The target was glutaredoxin.

Target sequence: MSSTQPEIIIYATKTCPFCTMAKSLLDGKGLTYDVIDVGTDRSMWQELQEKTGRNTVPQVFVGEQHIGGFDDLSAADRSGELDQILAK

Starting nanobody binder, numbered sequentially along its chain: QGQLVESGGGLVQPGGSLRLSCADAGDIQGNVALAWYRQAPGKERELVARIITATYTEYADFVKGRFTISRDNAKSTLYLQMNSLKPEDTAMYYCAREVYLMFGGVDTYWGQGTRVTVSA

Backbone model:
């Protein structure tokens, strides 16, 4: 079952409290995810701004779908939308 | 309008209380935190308290339970309840809006400050 989970990626920095909370939310749901540290790697931030229109962290993706920041992730979880996205 | 305006400062005796307000502090959504900082004469500006979510807050060690940060979403107003005030709490107090950026920076937007003086 876990091998069929879509890839989850969090673009984050090490010291951002919202990034920690995003990881905690996913951990609490038993999900696996990859963390990309963008705090020191400037090569990625222009690409993320073009893909998301945002310059803040965290930014969460499920597969190719941009979920958003922590508030977006939290809202998607509360509404059941995150579970629907993960089941696809 | 998103312009930070502090109020509620004043002169108070040791042991007294003050409630600071920050009008139009804005929303805490979008990877944004709201905070109170203070700056005493000749010292660097330092964090007093930060609200990260509706239920998660951080306090500087010197606060030691004396201050409480809170927010009224309906009024977009940030508060700092300060109890058991001491002379060393004398400072200019600033409201701040902190935006956490993807390259590790934090864009901070400051109010103009409200003065708190604690003297016998």

All structures and binding outcomes described here were computed, and none was measured.

## Mutant 1: M102->F/F103->L

For this binder, M102->F/F103->L was predicted to hinder binding. In the starting CDR3, M102 lay against the target's W45, L48, Q49 and N55, sharing a backbone hydrogen bond with N55, while F103 rested on the target's W45. The mutant could not be placed reliably on the target. A rigid ring may have fitted less well than flexible methionine, but the effects of the paired mutations could not be separated. The starting design was kept.

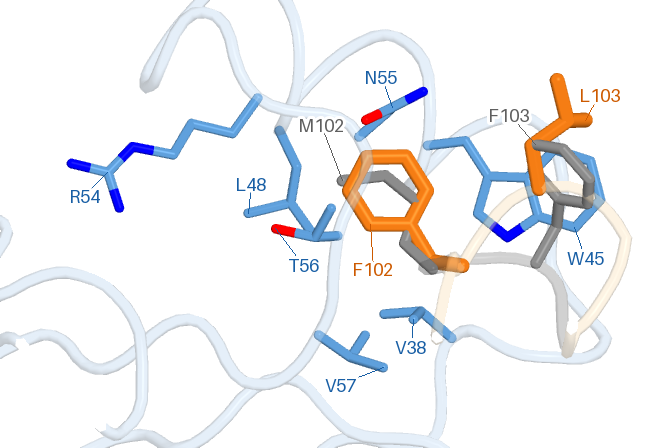
M102->F/F103->L, with old side chains in gray, new ones in orange and target residues, including W45, L48 and N55, in blue. The close-ups each come from a single predicted structure, whose polar contacts are dashed; the text counts only contacts that most of the models share.

## Mutant 2: T53->F

The predicted effect of T53->F on binding was detrimental. The small CDR2 threonine had touched M21 on a target helix. Phenylalanine often pairs well with methionine, so the ring may simply have lacked room, although no dependable structure emerged to confirm this. The mutation was dropped.

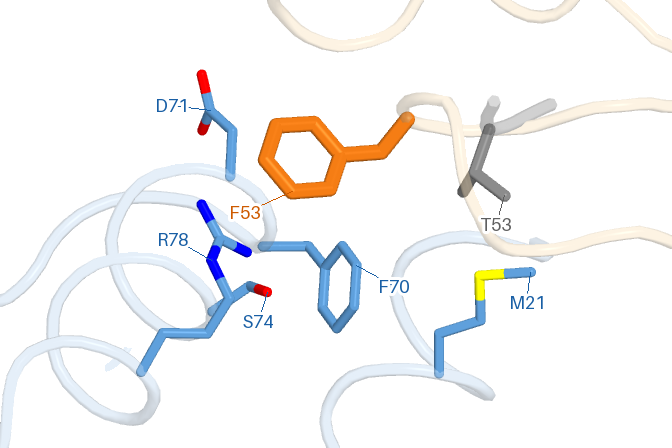
T53->F with the target's M21, F70, D71, S74 and R78.

## Mutant 3: M102->H

In the model, M102->H appeared to leave the nanobody worse at binding the target. Methionine had stretched along the target's W45, L48 and Q49, whereas the histidine's contacts remained uncertain. A stiff, polar ring was plausibly a poor substitute for a pliable, nonpolar chain, and M102 stayed.

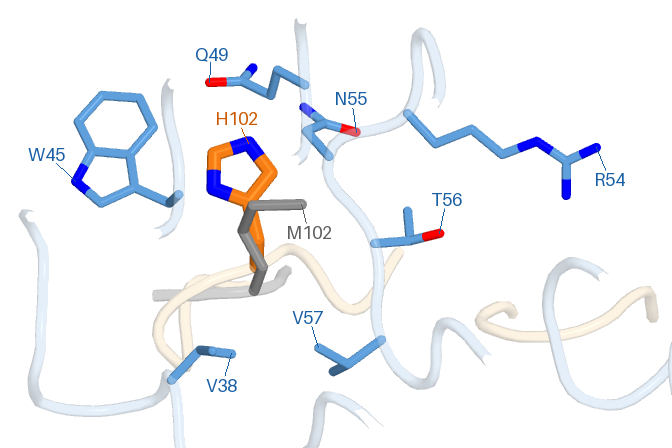
M102->H laid onto the earlier design's pose, with the target's W45, Q49 and N55.

## Mutant 4: Y100->I

Y100->I rendered the binder far less sticky toward the target in the prediction. This CDR3 tyrosine had covered the target's C16, P17 and F18, while its backbone hydrogen-bonded to that of the target's V57. No trustworthy arrangement was found for the mutant, which was discarded. A branched aliphatic group probably could not replace the flat face of the ring.

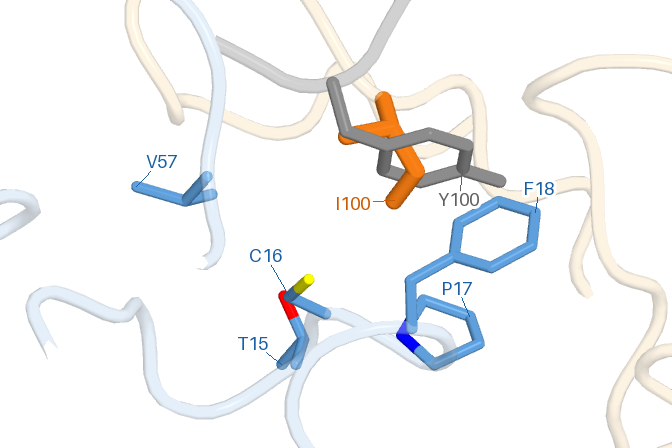
Y100->I beside the target's C16, P17, F18 and V57.

## Mutant 5: Y100->L

For this binder, Y100->L was predicted to hinder binding severely. Leucine branches farther from the backbone than isoleucine, yet it too left the binding geometry unresolved. Hydrophobicity alone seemed insufficient to reproduce tyrosine's fit over the target's C16, P17 and F18, and tyrosine was retained.

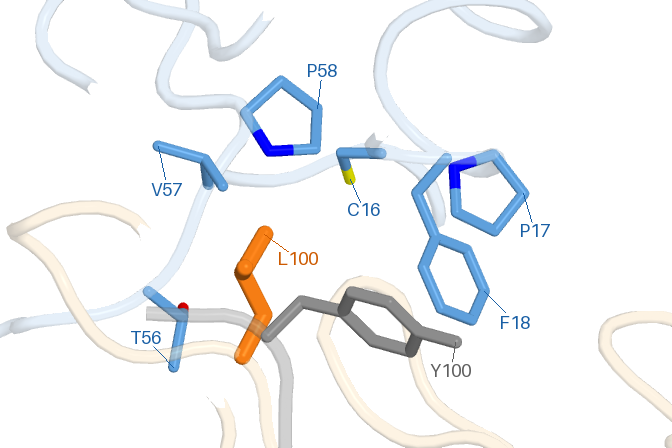
Y100->L superimposed on the earlier design's pose, with the target's C16, P17, F18 and V57.

## Mutant 6: Y100->T

The computed effect of Y100->T on binding was detrimental, though less so than that of isoleucine or leucine. The ring that had met the target's P17 and F18 was again absent, and the new contacts could not be assigned. A smaller, more polar replacement may have been easier to accommodate, but it was not adopted.

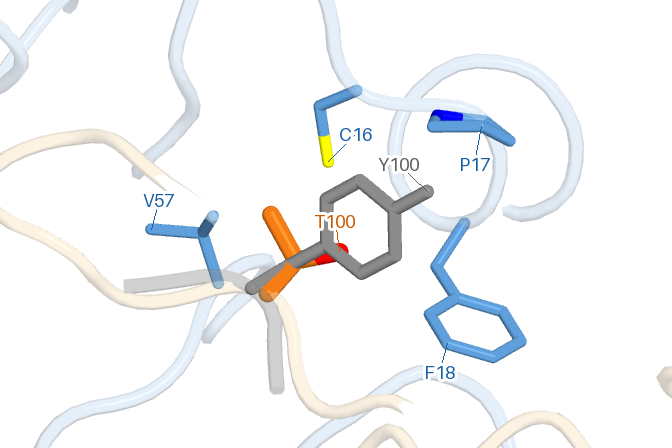
Y100->T with the target's C16, P17, F18 and V57.

## Mutant 7: A33->I

In the model, A33->I appeared to leave the nanobody a poorer binder. The CDR1 alanine had sat against the target's F18, and the mutant had no well-defined placement. Where a methyl group already reached the ring, a larger side chain probably caused crowding. The starting design remained the best design so far.

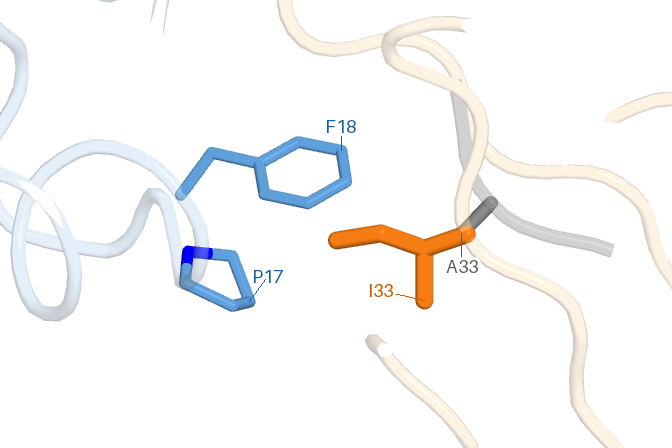
A33->I next to the target's P17 and F18.

## Mutant 8: F103->T

F103->T was predicted to make the binder stickier toward the target. Threonine kept phenylalanine's contact with the target's W45, suggesting that a large ring was unnecessary there. Elsewhere, the binder's I52 exchanged the target's P17 for M21, and the binder's Y56 reached the target's F70. The binder's T53 and L101 lost their respective contacts with the target's M21 and N55.

The gain could therefore have come from an easier local fit or from a resettling of the wider interface. This mutant became the best design so far.

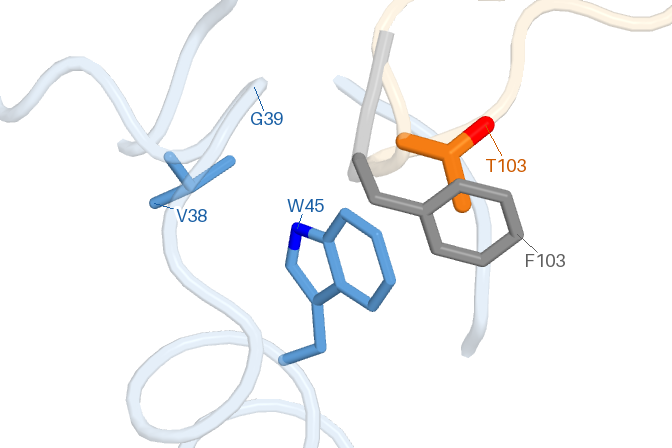
F103->T near the target's V38, G39 and W45.

## Mutant 9: Y100->P

For the binder now carrying T103, Y100->P was expected to hinder binding. Proline preserved the backbone hydrogen bond with the target's V57 and still touched F18, but gave up tyrosine's contacts with C16 and P17. Backbone pairing apparently could not make up for the reduced coverage of this patch, and the mutation was set aside.

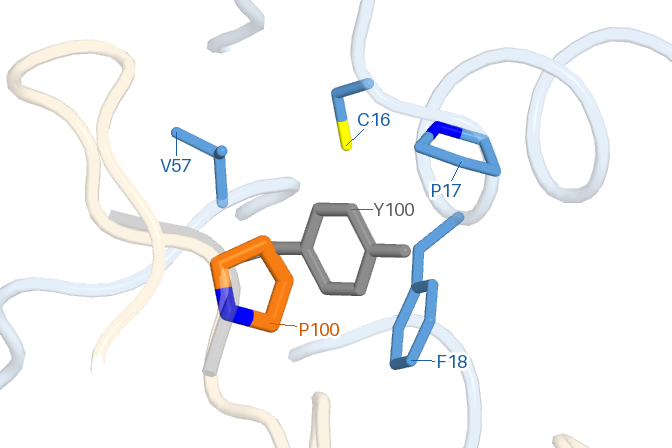
Y100->P alongside the target's C16, P17, F18 and V57.

## Mutant 10: M102->V

The modelled effect of M102->V on binding was neutral. Valine still met the target's W45 and N55 and kept the backbone pairing with N55. It no longer reached the target's L48 and Q49, instead touching T56 and V57 and forming a hydrogen bond from its backbone to W45. The binder's Y56 also parted from the target's F70.

The new contacts seemed to offset those lost, so a compact nonpolar residue was tolerated where histidine had not been. With no clear gain, M102 was kept.

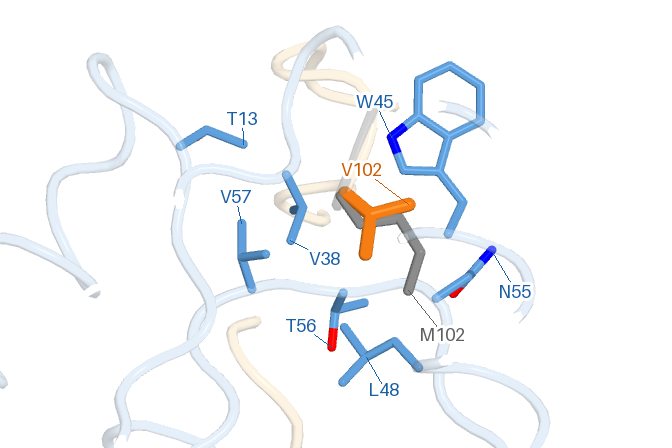
M102->V among the target's W45, L48, N55, T56 and V57.

## Mutant 11: Y56->G

In the model, Y56->G appeared to leave the nanobody no better or worse at binding. The CDR2 tyrosine had leaned on the target's M21 and F70. Glycine made no lasting contact, but the binder's T53 returned to the target's M21. The tyrosine's contribution was presumably small or readily replaced. The best design so far was unchanged.

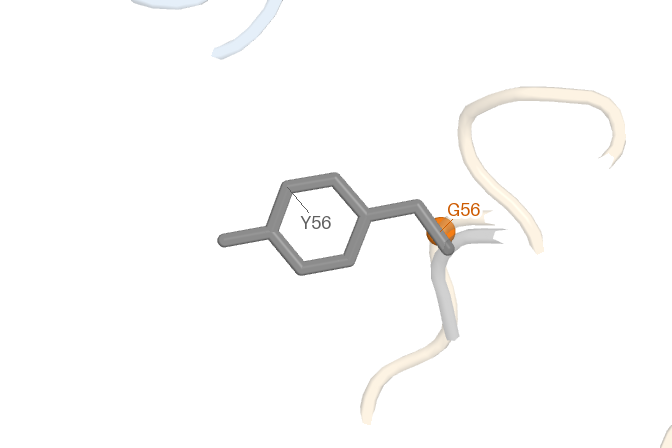
Y56->G, with the old binder laid onto the new pose and no target residue close enough to be drawn.

## Mutant 12: I52->F/Y100->H

I52->F/Y100->H rendered the binder far stickier toward the target in the calculation. In CDR2, I52 had been touching the target's F18, M21 and F70, whereas phenylalanine lay across P17, F18 and M21. In CDR3, histidine lost tyrosine's contact with the target's C16 but retained P17, F18 and the backbone hydrogen bond with V57. The binder's Y56 lost touch with the target's F70.

Rings from both loops now met the target's P17 and F18, an arrangement that plausibly suited the flat surfaces of proline and phenylalanine. Neither mutation was tested alone, so the credit belonged to the pair. Both were carried forward with T103.

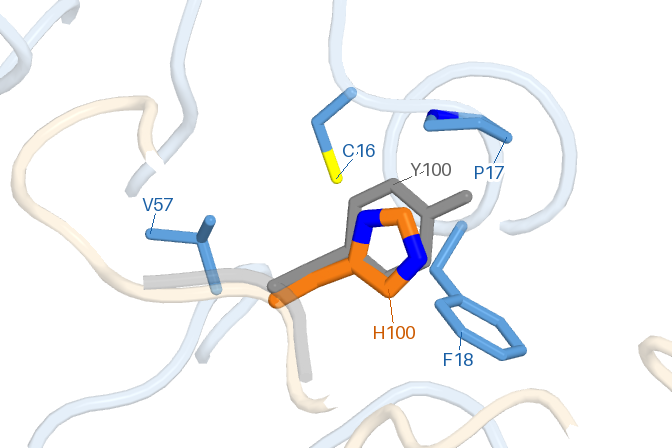
The Y100->H mutation with the target's C16, P17, F18 and V57.

## Mutant 13: G30->S

For this binder, G30->S was predicted to help binding. In the best design so far, this CDR1 glycine had offered only a backbone hydrogen bond to the target's T56. Serine instead nestled against the target's G69 and D71, hydrogen-bonding to the backbone of D71 and D72 and to the side chain of D72. A small hydroxyl group, able to donate and accept hydrogen bonds, seemed well matched to this acidic start of a helix. S30 was carried forward.

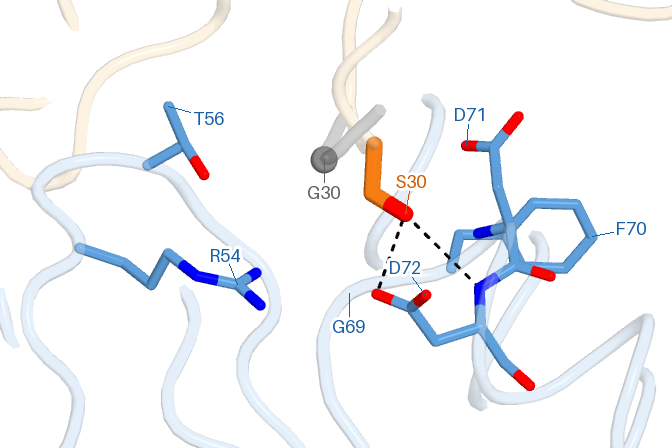
G30->S with the target's T56, G69, D71 and D72.

## Mutant 14: T103->S

The predicted effect of T103->S on binding was neutral. Serine touched the target's W45 as threonine had, while the binder's M102 traded the target's Q49 for T56 and V57. Threonine's methyl group evidently added little, consistent with a small polar residue being sufficient here. T103 remained in place.

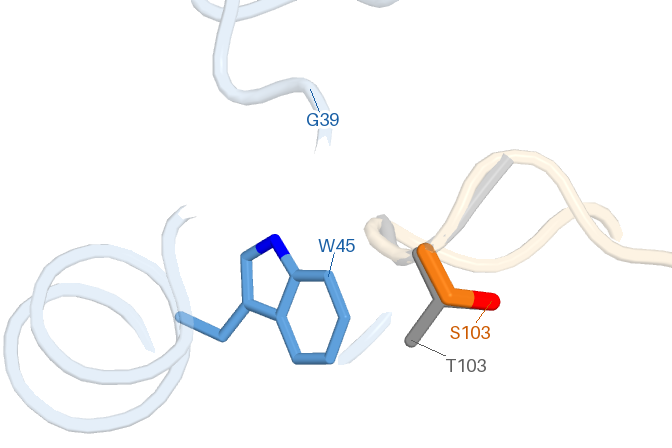
T103->S beside the target's G39 and W45.

## Mutant 15: V32->G

In the model, V32->G appeared to leave the nanobody far worse at binding. Both valine and glycine only grazed the target's F18, so direct contact did not explain the loss. Nearby in CDR1, however, S30 lost its packing against the target's G69 and D71 and its hydrogen bond to the backbone of D72. The binder's V99 gained a contact with the target's T56.

Valine may have braced the loop in a shape that flexible glycine could not hold. The mutation was rejected.

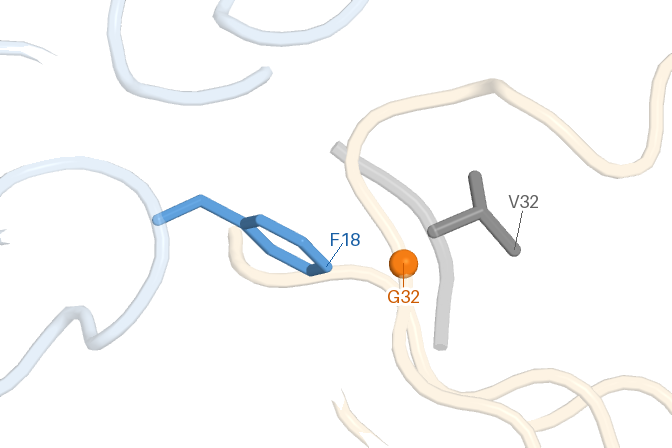
V32->G near the target's F18.

## Mutant 16: L101->F

L101->F was computed to make the binder much less sticky toward the target. The CDR3 leucine had lightly brushed the target's T13, N55, T56 and V57, while phenylalanine pressed more closely on N55 and T56. These contacts did not account for the large loss. The ring might have strained the backbone pairing made by its neighbors H100 and M102, although neither was seen to lose its hydrogen bond. Leucine was kept.

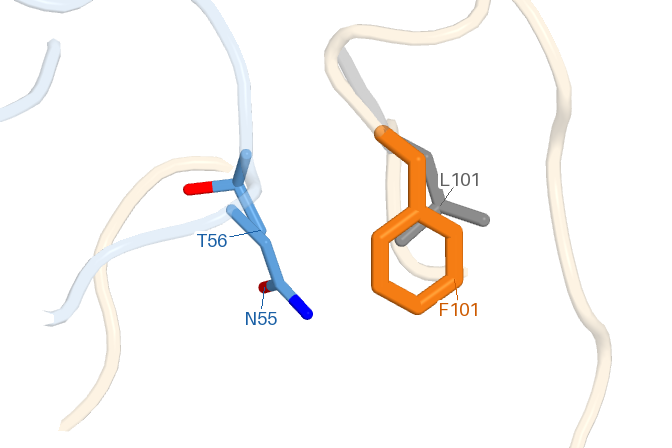
L101->F with the target's N55 and T56.

## Mutant 17: G104->H

For this binder, G104->H was predicted to hinder binding. The CDR3 glycine had scarcely reached the target's T13, whereas histidine rested on G39. The binder's S30 gained a hydrogen bond to the target's D71 and its L101 met the target's N55, but its M102 lost the target's Q49. The contacts gave no clear explanation, and the loop may have needed glycine's conformational freedom. The mutation was not retained.

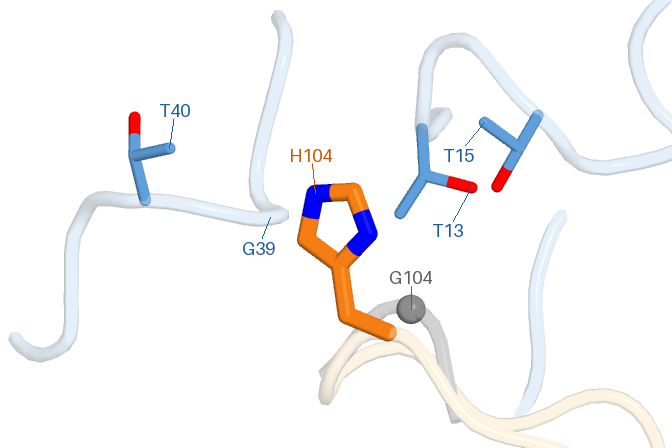
G104->H among the target's T13, T15, G39 and T40.

## The resulting design

The best design overall carried G30->S/I52->F/Y100->H/F103->T. It had a confidently modelled interface and was predicted to bind far better than the starting nanobody.

Final sequence: QGQLVESGGGLVQPGGSLRLSCADAGDIQSNVALAWYRQAPGKERELVARIFTATYTEYADFVKGRFTISRDNAKSTLYLQMNSLKPEDTAMYYCAREVHLMTGGVDTYWGQGTRVTVSA

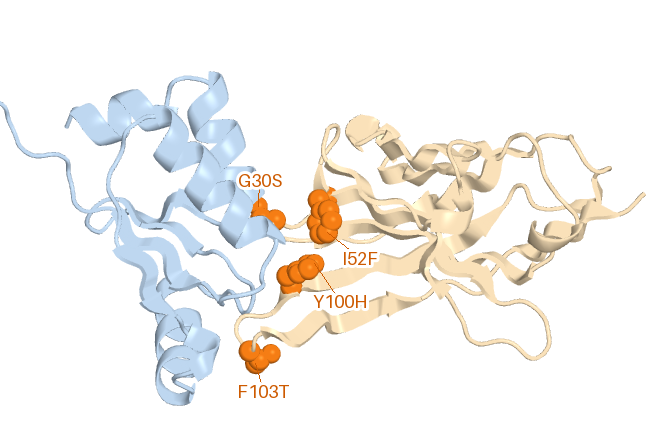
The whole final complex, with the target in pale blue, the binder in pale orange and the side chains that differ from the start as orange spheres.

## What the target preferred

The predictions favored flat rings around the target's P17 and F18, supplied by the binder's F52 and H100 as a pair, with a small alanine at position 33 alongside. Along the target's N55 to V57 loop, they favored backbone pairing from binder positions 100 and 102. The target's W45 was best served by a nonpolar methionine or valine at 102 and a small threonine or serine at 103.

At the target's D71 and D72, the models preferred serine to glycine at binder position 30. The neighboring N31, never varied, hydrogen-bonded to the target's T56 and the backbone of V57, P58 and F70. The binder's Y56 appeared dispensable in the design where it was tested.

The predictions argued against isoleucine, leucine, threonine or proline at binder position 100, histidine at 102, added bulk at 33, 53, 101 or 104, and glycine at 32. They favored keeping the binder's V32, L101 and G104, which hardly touched the target but probably shaped the loops that did.